# Mutating a nanobody against a TetR-family regulator

The target was a TetR-family transcriptional regulator from the Terrabacteria group.

Target sequence: MTRTRDDDRRERLSAATWTVLARDGVSGLTLRAVAAEAGCTTGLVLHAFADKRALLLHARELLHSRGTSHADALDDGTRGPADVLRLFLLRSVDAGPGEDDGTDRNEDARVWLGFLAASLSDPVLAERHRQGNHAFLGRCAALIGRALPELGERECEERALALSATVEGLNTLSTADPDRYDRRVRRSAVDGAIRTALAPRP

Starting nanobody, numbered sequentially rather than by an antibody scheme: EVQLVESGGGLVQAGESLRLSCAASGSLTNVISMGWYRQPPGKQREGVAAITSGDETNYAESVKGRFAISKANAKNTVYLQMNSLRPEDTAVYYCKVVKLFRSYWGQGTQVTVSS

This is the structural model for those sequences.
């Protein structure tokens, strides 16, 4: 009843928040813009988010939740862990097979970089951004451990760090220079990094 | 908020067929995929079949060729047709819906295949 209506409103506001974020970046994310996108008053948005900081923290959580949802869709039990890792990382650099339709926006990378930049002057945002990055690292480490069960926790984390750094570097480079670091180049770089990360113990 | 209700489970003989249904209520905007998982007795839950919003299907190797996933968007329902059932298919079967920002699980339905 009332809870269902509140859940529907929150879902609409989250979708609108993501749309504004993807379109206008972190700097363009305002309560007014979200209200306009959701087709509601700014008063309704203020009821859900007390101020711009609350909205920004929610938006960073949406980036995390979006990544988690796509990873969950890939890790559906029909694929082995190495395949899940590959598809997850390819999606993370906007080089997945199902996205090769000529639309090369790298939306999540642009949003992620926007939060990185905002976090340099906002310690509360910085903490939320770090938490999301740690979760990404943790997922990579868990998939490596499933693919190579002989590895200890520390080595899984070290290999996951190298993969995470590769993804972050590619997203930074390609956002600034998309013609040089196109989808094919990004895919090739990720595949190379995965081969190293899943190499047997020396 | 999405609520999922499975139906169609039961006791059958090896070689027979069953059709599971998962009726979804609530908002189904931003669905990425829908799927079926199963938990055999004493084992971890495992994926069985999935269908994306674009109708791409994926199957576990153990069920490929025997099971078929489908959906009826007008009824907000996903189906699992299970043919040539084997005793090892015995499990509680769960429906899962993955939306852009979270996932939902059904309560499960028991399928028992006797030899």

All structures and binding outcomes described here were computed, and none was measured.

## 1. V98Y

The V98Y mutation, in the binder's CDR3 loop, was predicted to weaken binding. Val98 had rested against the target's helical Ser69, but the tyrosine variant gave no reliable bound structure. The aromatic ring may have been too bulky for the space beside the helix. The starting design remained the baseline.

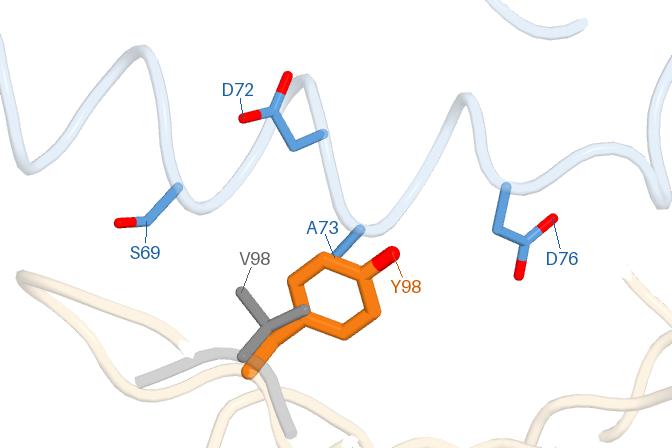
V98Y beside target Ser69, Asp72, Ala73 and Asp76, with the old side chain gray, the new one orange and target residues blue. These views use one predicted model apiece and draw its polar contacts as dashes; the text follows the consensus of the predictions, so the two can differ.

## 2. N58R

With N58R in CDR2, the binder was predicted to outbind the baseline by a wide margin. Asn58 had simply leaned on Thr78 in a target loop. Arg58 hydrogen-bonded to both the side chain and the backbone of Thr78, and lay against that residue and the target's Arg79.

Arginine's reach and hydrogen-bond donors probably outweighed the cost of bringing two positive charges close together. N58R was carried forward into the new baseline.

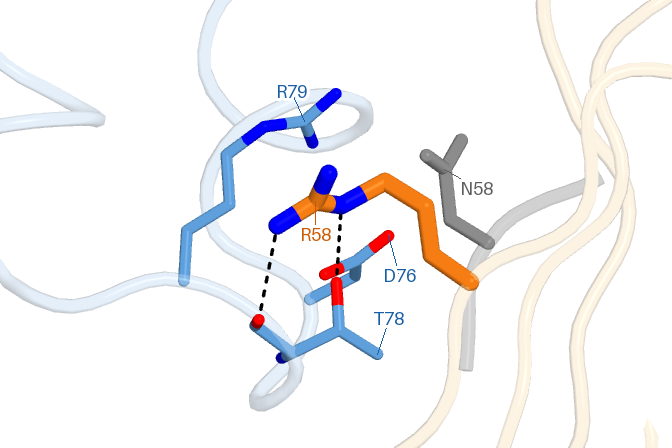
N58R beside target Asp76, Thr78 and Arg79.

## 3. R58M

With R58M, the modelled binder held the target far less firmly. The variant could not be placed with confidence, so its contacts were unknown. Methionine is long and flexible but lacks the donors with which arginine bonded to target Thr78, suggesting that length alone was insufficient.

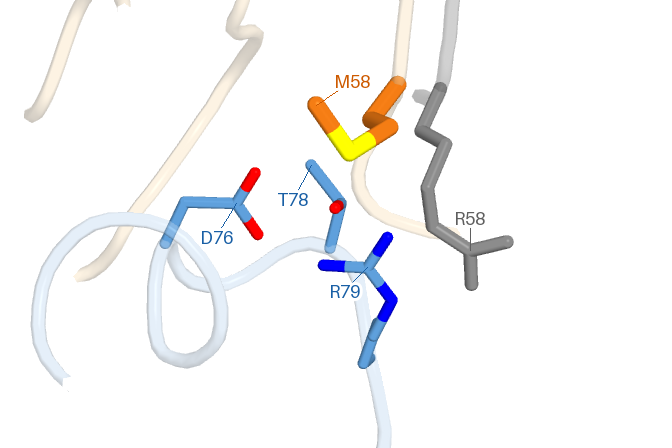
R58M near target Asp76, Thr78 and Arg79.

## 4. V98G

The next mutation was V98G, and predicted binding declined. Whereas valine had touched target Ser69, glycine made no lasting contact. Removing the side chain probably left a gap at the interface and may also have loosened CDR3.

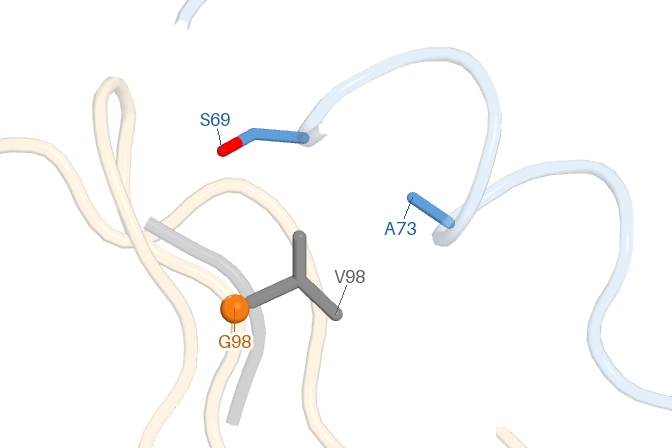
V98G beside target Ser69 and Ala73.

## 5. R58T

In the R58T variant, computed recognition of the target was much poorer than in the baseline. No dependable model of the complex emerged. Threonine can form hydrogen bonds, but its short, branched side chain probably could not span target Thr78 and Arg79 as arginine had.

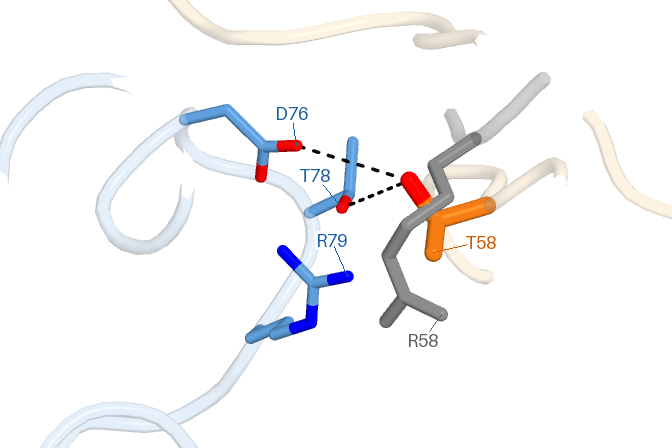
R58T with target Asp76, Thr78 and Arg79.

## 6. L100F

With L100F in CDR3, predicted binding stayed about level. Leucine and phenylalanine both made a backbone hydrogen bond to target Ser69. Such a bond does not require a particular side chain, which may explain why the swap was tolerated. The baseline kept Leu100.

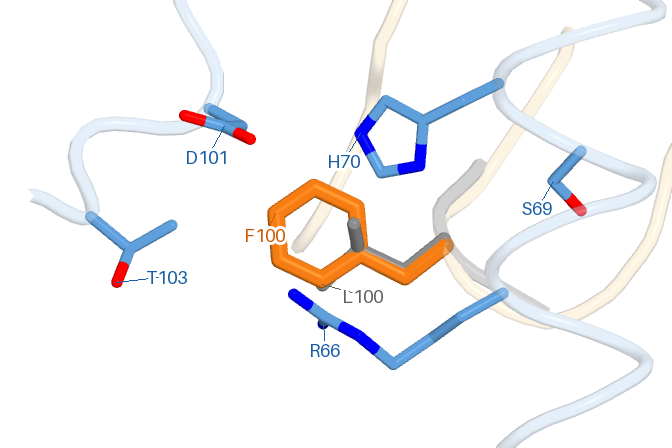
L100F among target residues including Arg66, Ser69 and His70.

## 7. R102H

Taking on R102H in CDR3 made essentially no difference to predicted binding. Arg102 had formed a backbone hydrogen bond to target Ser69, whereas histidine only grazed that residue. The contacts did not explain why losing the bond cost so little. The mutation was not kept.

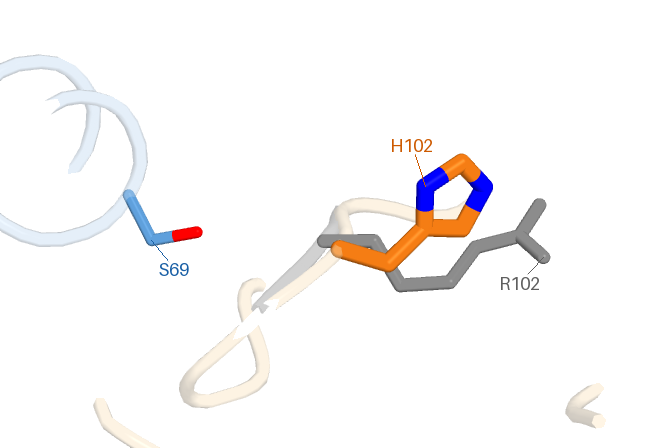
R102H beside target Ser69.

## 8. S103K

With S103K in CDR3, the binder was predicted to fall far short of the baseline. Ser103 had scarcely reached target Asp72, while lysine lay against it and formed a salt bridge.

These contacts did not account for the loss. Ordering a flexible lysine and stripping water from charged groups can cost more than a salt bridge returns, but that was only a possibility here.

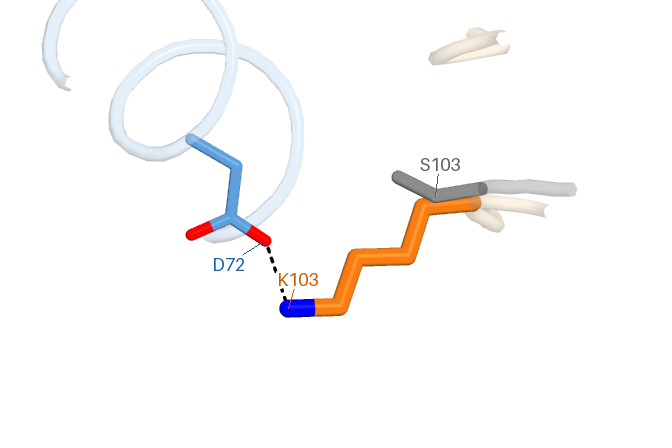
S103K beside target Asp72.

## 9. K99S

With K99S in CDR3, the modelled binder gripped the target less firmly. Serine preserved the backbone hydrogen bond to target Ser69 but lost lysine's salt bridge to target Glu11.

Elsewhere, binder Ser33 came to rest on target Ala73, and binder Tyr104 gained a hydrogen bond to Glu11. These additions apparently did not make up for the missing charge pair, and Lys99 stayed.

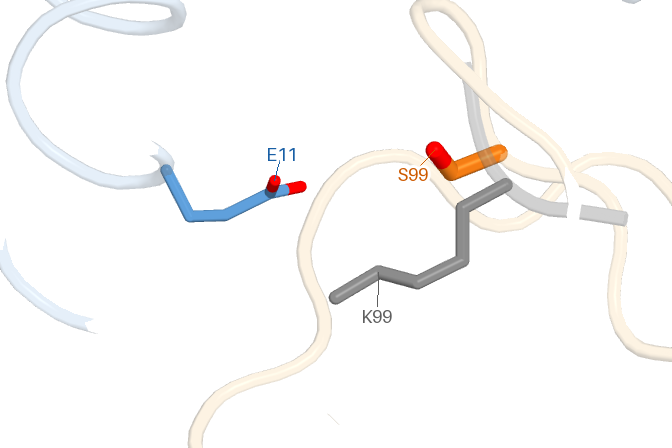
K99S beside target Glu11.

## 10. V98I

The binder next received V98I, and predicted binding improved. Valine had contacted target Ser69, and isoleucine kept that contact while extending to Asp72 and Ala73 on the next helical turn.

Since glycine and tyrosine had both fared worse than valine, the site seemed to suit a medium-sized aliphatic side chain, with room for one more carbon. V98I joined N58R in the baseline.

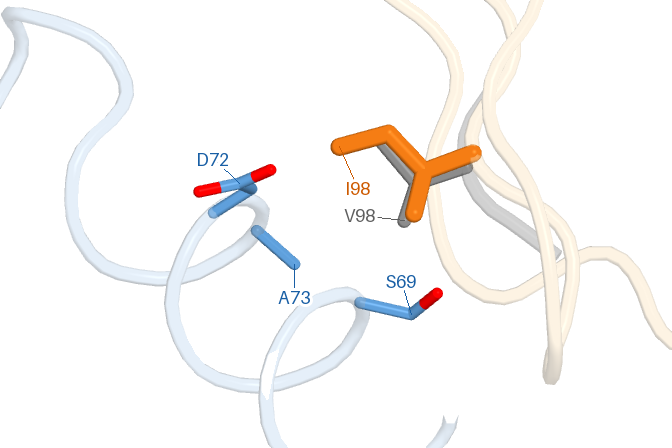
V98I with target Ser69, Asp72 and Ala73.

## 11. I32L

In the I32L variant, predicted recognition roughly equalled that of the new baseline. At this CDR1 position, both side chains sat against target Ser69 and His70. The two isomers share their size and hydrophobic character, and the location of the branch seemed to matter little. Ile32 was retained.

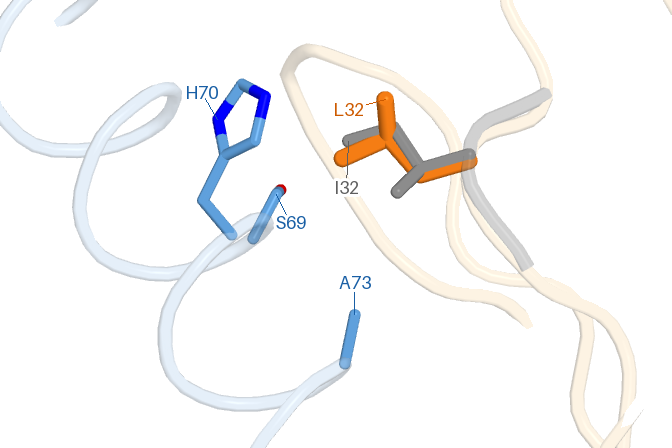
I32L beside target Ser69, His70 and Ala73.

## 12. S27H

With S27H in CDR1, computed binding remained about level. Ser27 had only brushed target Glu11, and histidine found no consistent partner. The position probably lay too near the edge of the interface to contribute much, and the baseline was unchanged.

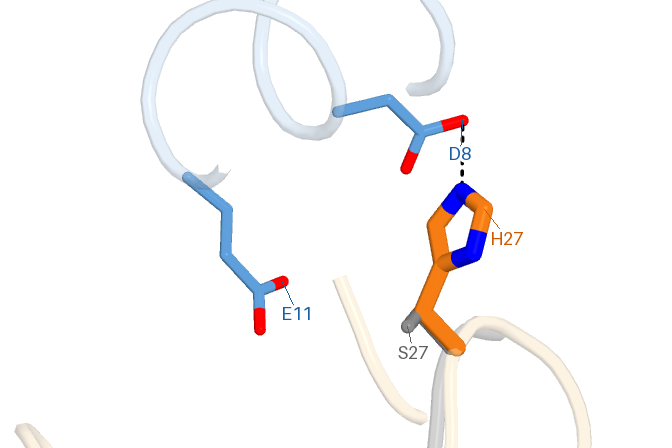
S27H near target Asp8 and Glu11.

## 13. R58F

Introducing R58F led to a large predicted loss of binding. Phenylalanine still lay against target Thr78 and Arg79, and it removed the pairing of like charges, but the hydrogen bond to Thr78 disappeared. Surface contact alone appeared to be a poor substitute for what arginine provided.

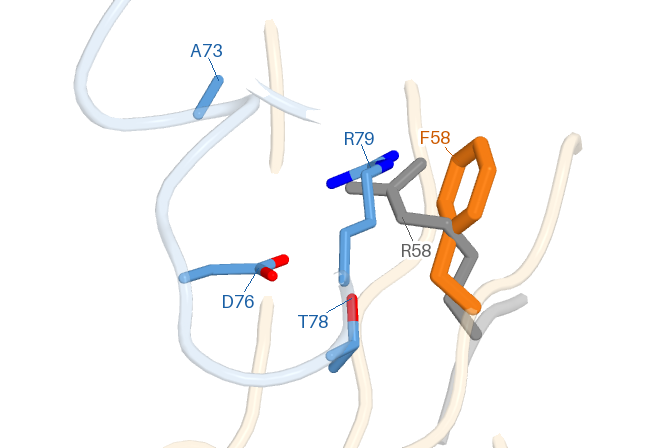
R58F with target Ala73, Asp76, Thr78 and Arg79.

## 14. I32S

With I32S in place, the binder was predicted to underperform the baseline severely. Isoleucine had covered target Ser69 and His70, whereas the serine variant had no trustworthy bound arrangement. Given that leucine had been tolerated, this position probably needed hydrophobic bulk that a small polar residue could not supply.

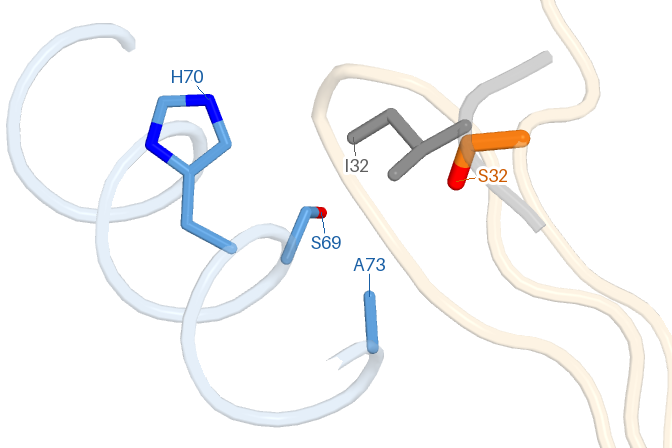
I32S near target Ser69, His70 and Ala73.

## 15. R58Y

With R58Y, the binder's predicted hold on the target was far weaker. Tyrosine leaned on target Arg79 but lost both the packing and the hydrogen bond with Thr78. Its rigid ring may have kept the hydroxyl from a useful position. A new backbone hydrogen bond between binder Glu1 and target Asp8 did not rescue the variant.

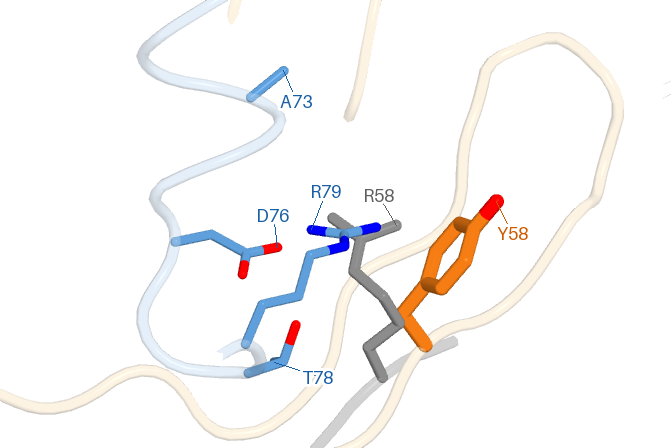
R58Y beside target Ala73, Asp76, Thr78 and Arg79.

## 16. R58S

The binder was given R58S, and predicted binding declined steeply. Serine hydrogen-bonded to target Thr78 but lacked arginine's packing against Thr78 and Arg79. This complemented the phenylalanine variant, which had kept the packing without the bond. Together they suggested that position 58 needed both.

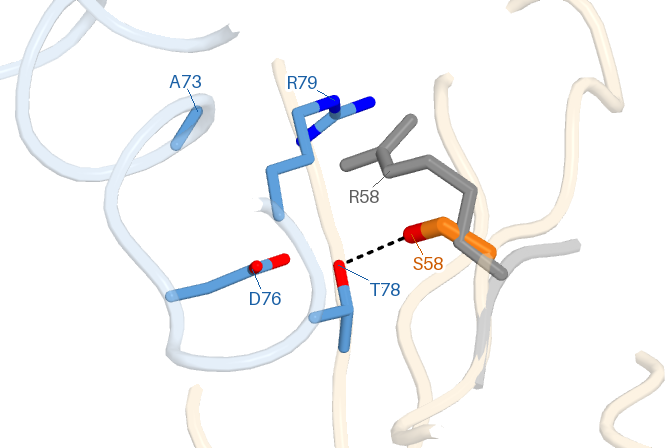
R58S near target Ala73, Asp76, Thr78 and Arg79.

## The resulting design

The best design overall was N58R/V98I. It was predicted to bind far better than the starting nanobody, and its interface was modelled with confidence.

Final sequence: EVQLVESGGGLVQAGESLRLSCAASGSLTNVISMGWYRQPPGKQREGVAAITSGDETRYAESVKGRFAISKANAKNTVYLQMNSLRPEDTAVYYCKVIKLFRSYWGQGTQVTVSS

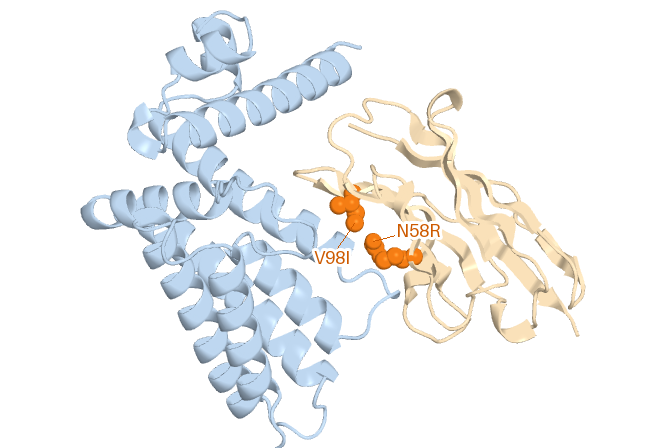
The final complex, with the target pale blue, the binder pale orange and the side chains changed by N58R/V98I as orange spheres.

## What this target wants from a binder

At the target's Thr78 and Arg79 loop, the predictions favored arginine at binder position 58, apparently because it combined reach, packing and hydrogen bonding. Along the helix from Ser69 to Ala73, they favored medium-sized aliphatic side chains: isoleucine at binder position 98, and isoleucine or leucine at 32. They also favored keeping binder Lys99 opposite target Glu11.

Binder residues 99, 100 and 102 made backbone hydrogen bonds to target Ser69, and the latter two each tolerated the one substitution tried. Binder Phe101 nestled against target Trp18, Leu62, Ser65 and Arg66, while binder Tyr37 met target Asp76. Neither aromatic residue was mutated, so their importance remained untested.

The predictions argued against replacing the binder's Arg58, placing serine at 32 or 99, putting glycine or tyrosine at 98, and introducing lysine at 103. Charge alone was an unreliable guide: the variant with a new salt bridge to target Asp72 was predicted to bind far worse, while the favored Arg58 sat beside another arginine.